Biochemist: The target is a DUF3168 domain-containing protein: MYLPDQELFDYIYSASQEMGFDTYDHLPMQSENAEYPFVNIGDVQQLNIANKTAIGAELHITLNVWGDSESRFTVSKMSEKLAELANRVLITDHFRFVGRPSRTDKQILTDTSVPDTVLKHGIVALVFTLG

The starting design is an 89-residue minibinder: GEAELDRAVRRLAEALKESGDREAYEYFLFLARRIANSDDDEQILRSLSNVYALAALFGVPMPPRPRGGMSPGEYAMVKRVFARQLARQ

Predicted starting complex, target first:
Amino acid sequence: MYLPDQELFDYIYSASQEMGFDTYDHLPMQSENAEYPFVNIGDVQQLNIANKTAIGAELHITLNVWGDSESRFTVSKMSEKLAELANRVLITDHFRFVGRPSRTDKQILTDTSVPDTVLKHGIVALVFTLG
Amino acid sequence: GEAELDRAVRRLAEALKESGDREAYEYFLFLARRIANSDDDEQILRSLSNVYALAALFGVPMPPRPRGGMSPGEYAMVKRVFARQLARQ
Repeated sequence: MYLPDQELFDYIYSASQEMGFDTYDHLPMQSENAEYPFVNIGDVQQLNIANKTAIGAELHITLNVWGDSESRFTVSKMSEKLAELANRVLITDHFRFVGRPSRTDKQILTDTSVPDTVLKHGIVALVFTLG
Repeated sequence: GEAELDRAVRRLAEALKESGDREAYEYFLFLARRIANSDDDEQILRSLSNVYALAALFGVPMPPRPRGGMSPGEYAMVKRVFARQLARQ
């Protein structure tokens, strides 16, 4: 049995690495000493969509770019490059994912939740439909 | 090695100039000044990590980055490379 959410995740993970970005499938713990900037690929949320003759699927995935206080430029540009994936049709071994760029959301936030530490957080929310 | 990093940093500076992206080039210079002049090893490491991200964004290959615990000699070498690059400006 083939899983579209897993194949989408694997595709996005590999695409981030091919762009040259340090990429994690989890948010690194401090003990891992991840160096900024890096990308964290979030879980895929799959919504099955019933219609009169078939069941389609809509898939949502969030990509997180984290940087230190001085990496605003790189976080912004990395987020832009990742967001471009929504402009594509992604082909995996068993599935075809059509990007929905009008439903893509991108934002850059300043995170002060850690005392005495300022982080930049790029949030890229991508939407795909199974084609 | 130092020569490999020097060549890569030189190529990055050239790629940034050729791109016409003035903001990217000014950011590179900011990072380079920080690396060359800081007495704070953590600041040097953070700035170097951003140089590597910038290189990835512009498609410029870099030698493997020393991660976690560069020796004092490695910090000195990195500082020399970026000081040399600034002198070329």

How does it sit on the target?

Structural biologist: Every structure and binding outcome here is computed rather than measured. The binder mainly uses helices 2 and 3. Its E23, A24, Y27 and L54 surround target F73, while its A53, A56 and L57 cover a patch that includes target F21, P37, T74 and M78. Binder arginines form salt bridges with the target's D22, E35, D68 and E70. This is our first template, meaning the best design so far, on which each substitution is made and judged.

Biochemist: Does the Q85E design retain less affinity than the template?

Structural biologist: No, its predicted affinity is about the same, so the template stays. Position 85 lies in helix 4, where neither glutamine nor glutamate keeps in contact with the target.

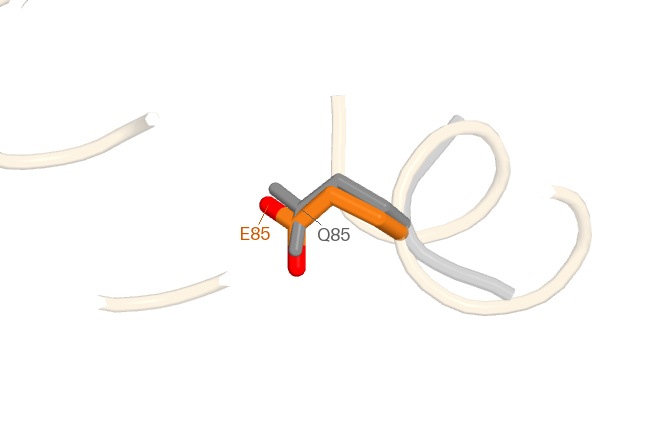
Q85E, with no target residue near enough to draw; close-ups show old side chains in gray, new ones in orange and target residues in blue. Each close-up shows one of several predicted models, with close polar atoms joined by dashes; some don't hold up in repeat predictions, and the text doesn't count them.

Biochemist: Does A24R make the binder less effective?

Structural biologist: Yes, it is predicted to bind far less effectively. A24 in helix 2 rests against target F73, and with arginine the binder cannot be placed reliably. Probably the long, charged chain does not fit where a methyl group meets the ring.

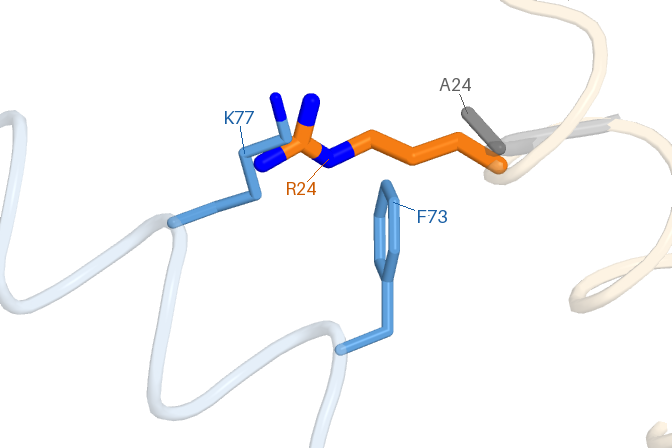
A24R, laid onto the template's pose, with target F73 and K77.

Biochemist: What does A53L do to the interaction?

Structural biologist: It greatly loosens the predicted interaction. A53 in helix 3 nestles against target P37 and T74, whereas the leucine design has no dependable binding arrangement. Both side chains are nonpolar, so size is the likely problem.

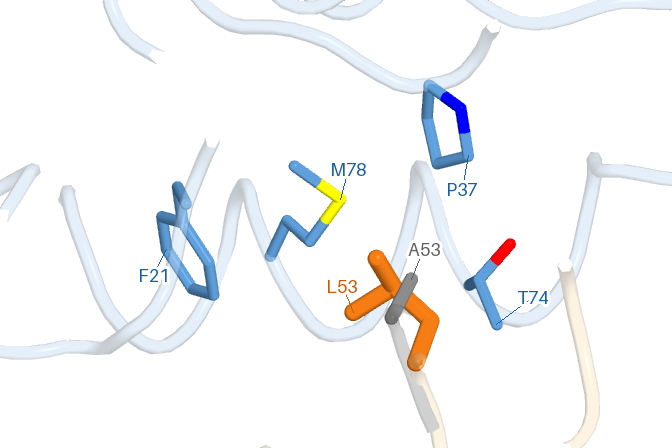
A53L with target F21, P37, T74 and M78.

Biochemist: Does the A56M design hold less affinity than the template?

Structural biologist: Yes, its computed affinity is lower. A56 in helix 3 lies against target G20 and F21. The methionine design's placement is uncertain, but a site so near the target's backbone may have little room for a longer side chain.

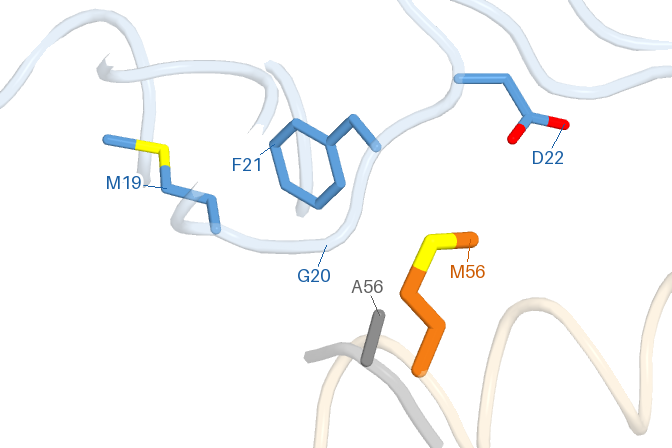
A56M with target M19, G20, F21 and D22.

Biochemist: Does S47N render the binder less effective?

Structural biologist: No, it is expected to bind about equally well, and serine stays. S47 in helix 3 only grazes target E70, and asparagine makes no lasting contact, so little seems to be at stake.

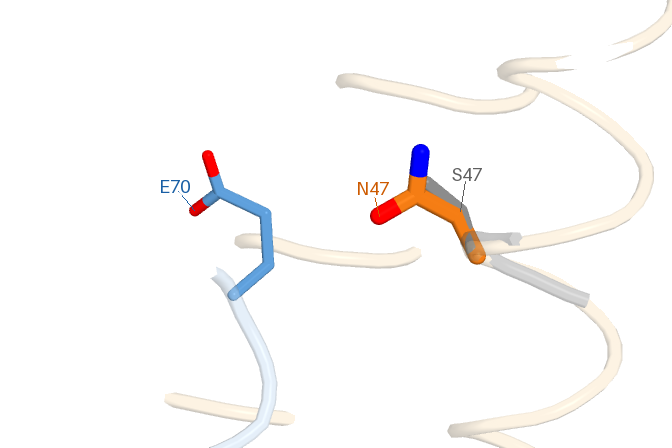
S47N with target E70.

Biochemist: Tell me what R65K does to the interaction.

Structural biologist: Nothing notable; the modelled interaction holds. At this loop position, lysine forms salt bridges with target D22 and E35 just as arginine does, suggesting that the positive charge matters more than the group carrying it. The template keeps arginine.

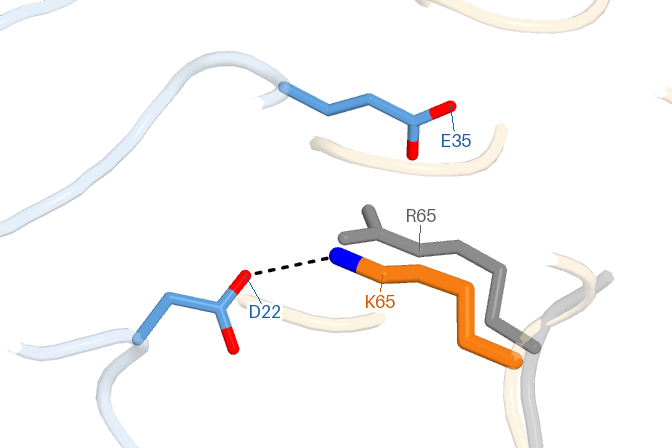
R65K with target D22 and E35.

Biochemist: Does L54E leave the design with less affinity?

Structural biologist: Yes, far less is predicted. L54 in helix 3 leans on target F73, and the glutamate design finds no convincing fit. It presumably trades a hydrophobic contact for a charge that is costly to pull out of water.

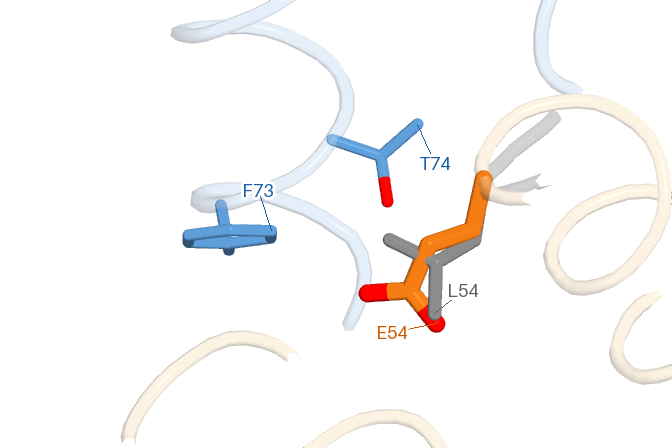
L54E with target F73 and T74.

Biochemist: Is the binder less effective with A24K?

Structural biologist: Yes, its expected binding is much weaker. Lysine replaces the alanine touching target F73 and, like arginine, leaves the binder's placement in doubt. Both are long and positive, so these designs cannot separate bulk from charge.

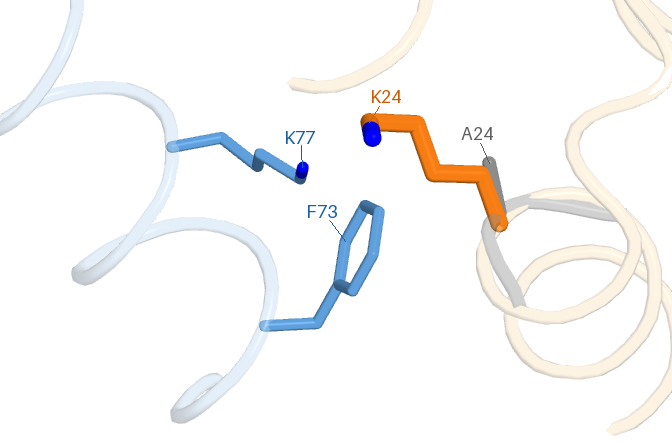
A24K, laid onto the template's pose, with target F73 and K77.

Biochemist: How does L57E affect the interaction?

Structural biologist: It loosens the modelled interaction sharply. L57 in helix 3 sits among target F21, T74, K77 and M78, and no trustworthy complex emerges with glutamate. Despite the charge on target K77, this site appears to call for a nonpolar side chain.

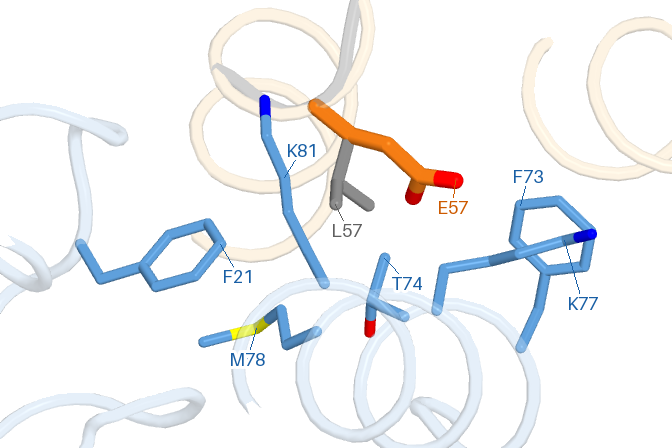
L57E, laid onto the template's pose, with target F21, F73, T74, K77, M78 and K81.

Biochemist: Does the G68Y design retain less affinity?

Structural biologist: No, it is computed to retain about the same. Binder G68, in a loop, brushes target E35, while tyrosine lies against target N33. That new contact brings no evident benefit, so glycine stays.

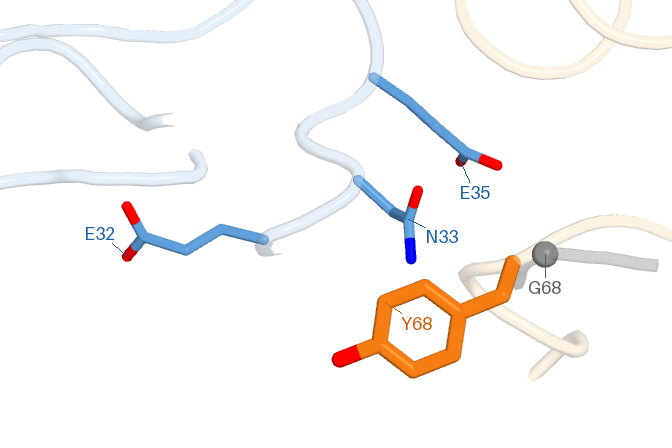
G68Y with target E32, N33 and E35.

Biochemist: Does A53K make binding less effective?

Structural biologist: Yes, far less effective in the prediction. Alanine's fit against target P37 and T74 gives way to an uncertain arrangement. Since nonpolar leucine and charged lysine both fare badly here, crowding is the simplest explanation.

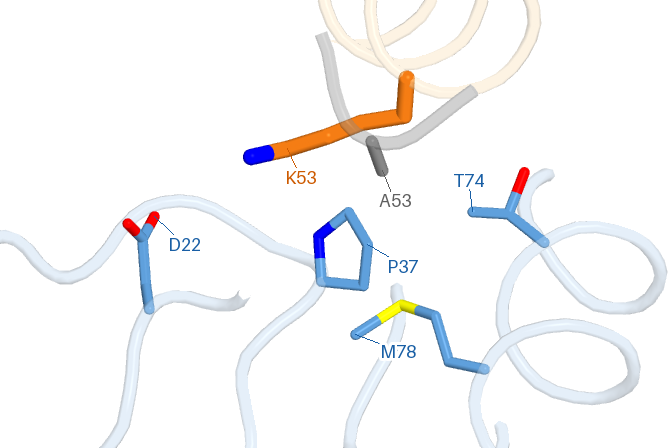
A53K with target D22, P37, T74 and M78.

Biochemist: Say what S49I does to the interaction.

Structural biologist: It loosens the predicted interaction. S49 in helix 3 donates a hydrogen bond to target E35, which isoleucine's side chain cannot do. Its branched, nonpolar shape may also suit the site poorly, though the complex is too uncertain to show its contacts.

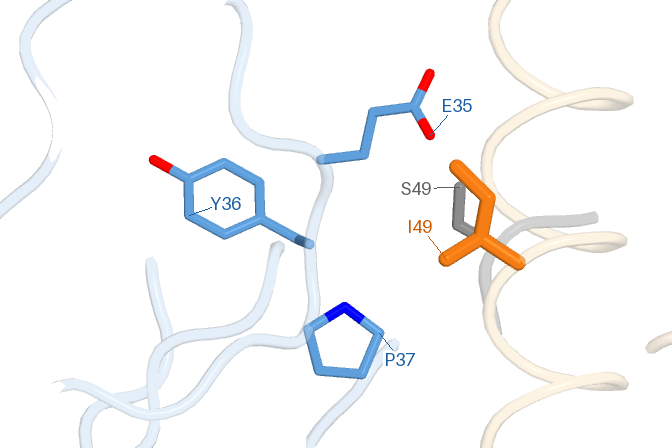
S49I with target E35, Y36 and P37.

Biochemist: Does the L57D design have less affinity than the template?

Structural biologist: Yes, its modelled affinity is far lower, and it has no reliable placement. Like glutamate, aspartate probably cannot replace leucine's hydrophobic contact with target F21 and M78. The starting design is still the template.

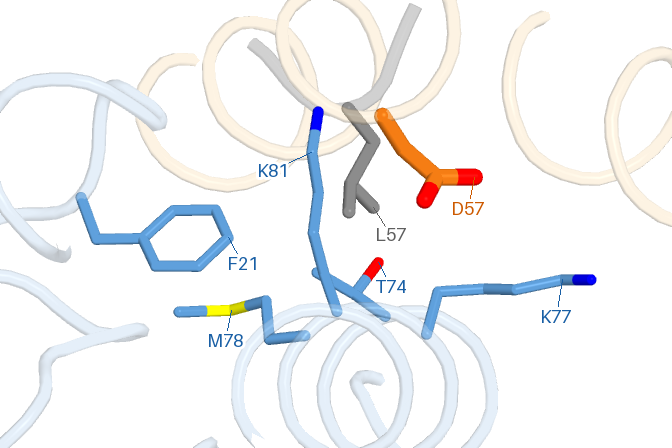
L57D with target F21, T74, K77, M78 and K81.

Biochemist: Does R34K render the binder less effective?

Structural biologist: No, it is predicted to bind more effectively, and this design becomes the template. Lysine preserves the salt bridge from helix 2 to target E70. Elsewhere, binder Q43 gains a hydrogen bond to that glutamate, while binder R46 loses its packing and salt bridge with target D68. The shorter lysine may let the two binder residues share target E70, but this trade of contacts does not clearly explain the gain.

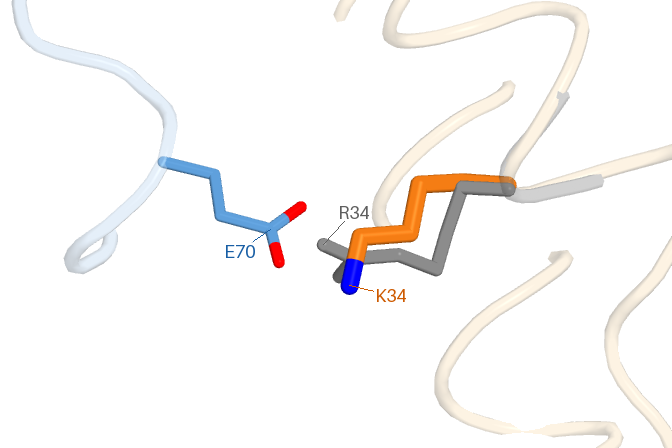
R34K with target E70.

Biochemist: What happens to the interaction with F58Y?

Structural biologist: Nothing notable; it is predicted to hold at about the R34K template's level. F58 in helix 3 has no persistent target contact, and tyrosine only skims target F73. A salt bridge appears between binder D21 and target K77 without a clear benefit, and the substitution is not kept.

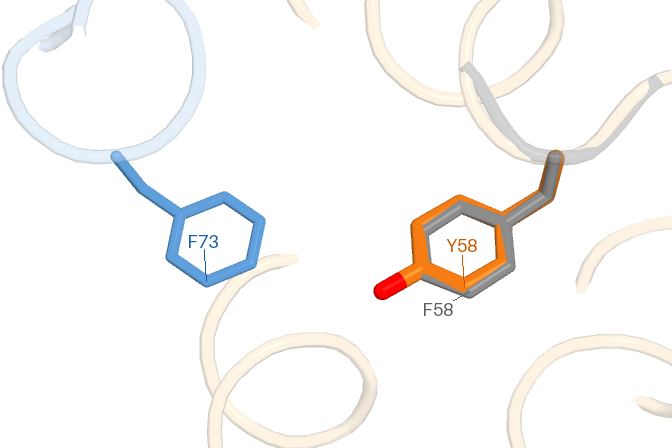
F58Y with target F73.

Biochemist: Does the L45K design retain less affinity than the template?

Structural biologist: No, it is expected to hold more, so L45K joins R34K in the template. L45 in helix 3 touches target E35 in the starting design, but no longer does so steadily after R34K. Lysine lies against that glutamate and forms a salt bridge with it, while binder R67 loses its own bridge to the same residue. A positive side chain probably suits this acidic neighbor better than leucine does.

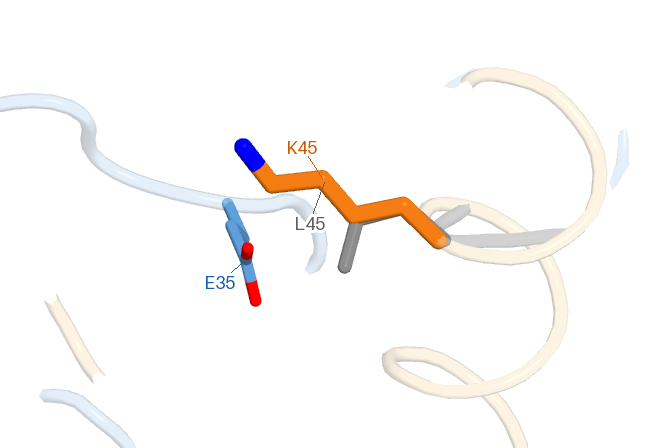
L45K with target E35.

Biochemist: Does S49N make the binder less effective?

Structural biologist: No, it is predicted to bind far more effectively, and the substitution is carried forward. In the template, binder S49 hydrogen-bonds to the backbone of target Y36; asparagine instead rests against target E35. Binder D21 gains a salt bridge with target K77, binder R46 settles against target D68, and the backbone of binder G68 hydrogen-bonds to target E35. Meanwhile, packing is lost between binder K45 and target E35, and between binder A56 and target F21.

The gain may therefore come from an adjustment across the interface. Asparagine is polar where isoleucine is not, which could explain their opposite outcomes, although the two are made on different templates.

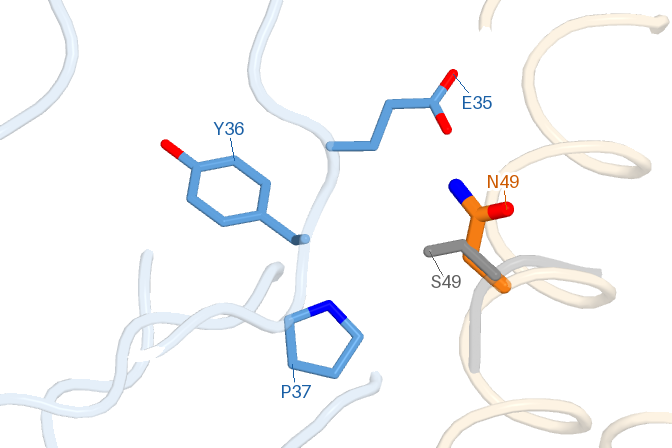
S49N with target E35, Y36 and P37.

Biochemist: Which design is best overall?

Structural biologist: The one carrying R34K, L45K and S49N. It is predicted to bind far better than the starting design, with a confidently modelled interface. Its sequence is: GEAELDRAVRRLAEALKESGDREAYEYFLFLARKIANSDDDEQIKRSLNNVYALAALFGVPMPPRPRGGMSPGEYAMVKRVFARQLARQ

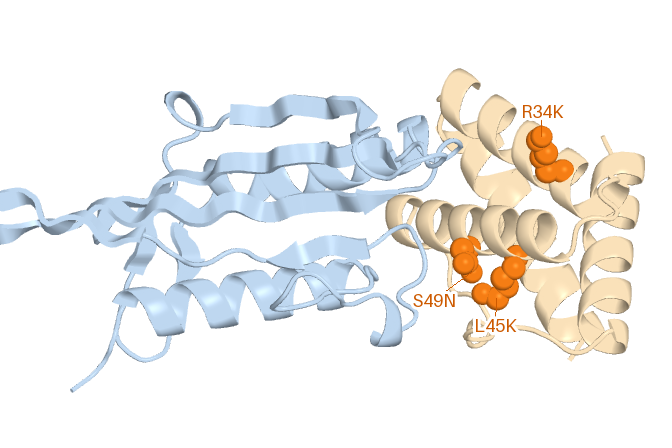
The final complex, with the target in pale blue, the binder in pale orange and the side chains from R34K, L45K and S49N as orange spheres.

Biochemist: So what does this target want from a binder?

Structural biologist: The predictions favor a close-fitting, mostly nonpolar center. That means leucine at binder position 54 against target F73 and at 57 against target F21 and M78, with small alanines at binder positions 24, 53 and 56. Binder Y27 and N50 add hydrogen bonds nearby, though no substitution tests them.

Around that center, they favor positive and polar side chains facing the target's acids: binder K34 and Q43 at target E70, binder K45 and N49 at target E35, and arginine or lysine at binder position 65 for target D22 and E35. They argue against bulky replacements for those alanines, acidic replacements for those leucines, and isoleucine at binder position 49.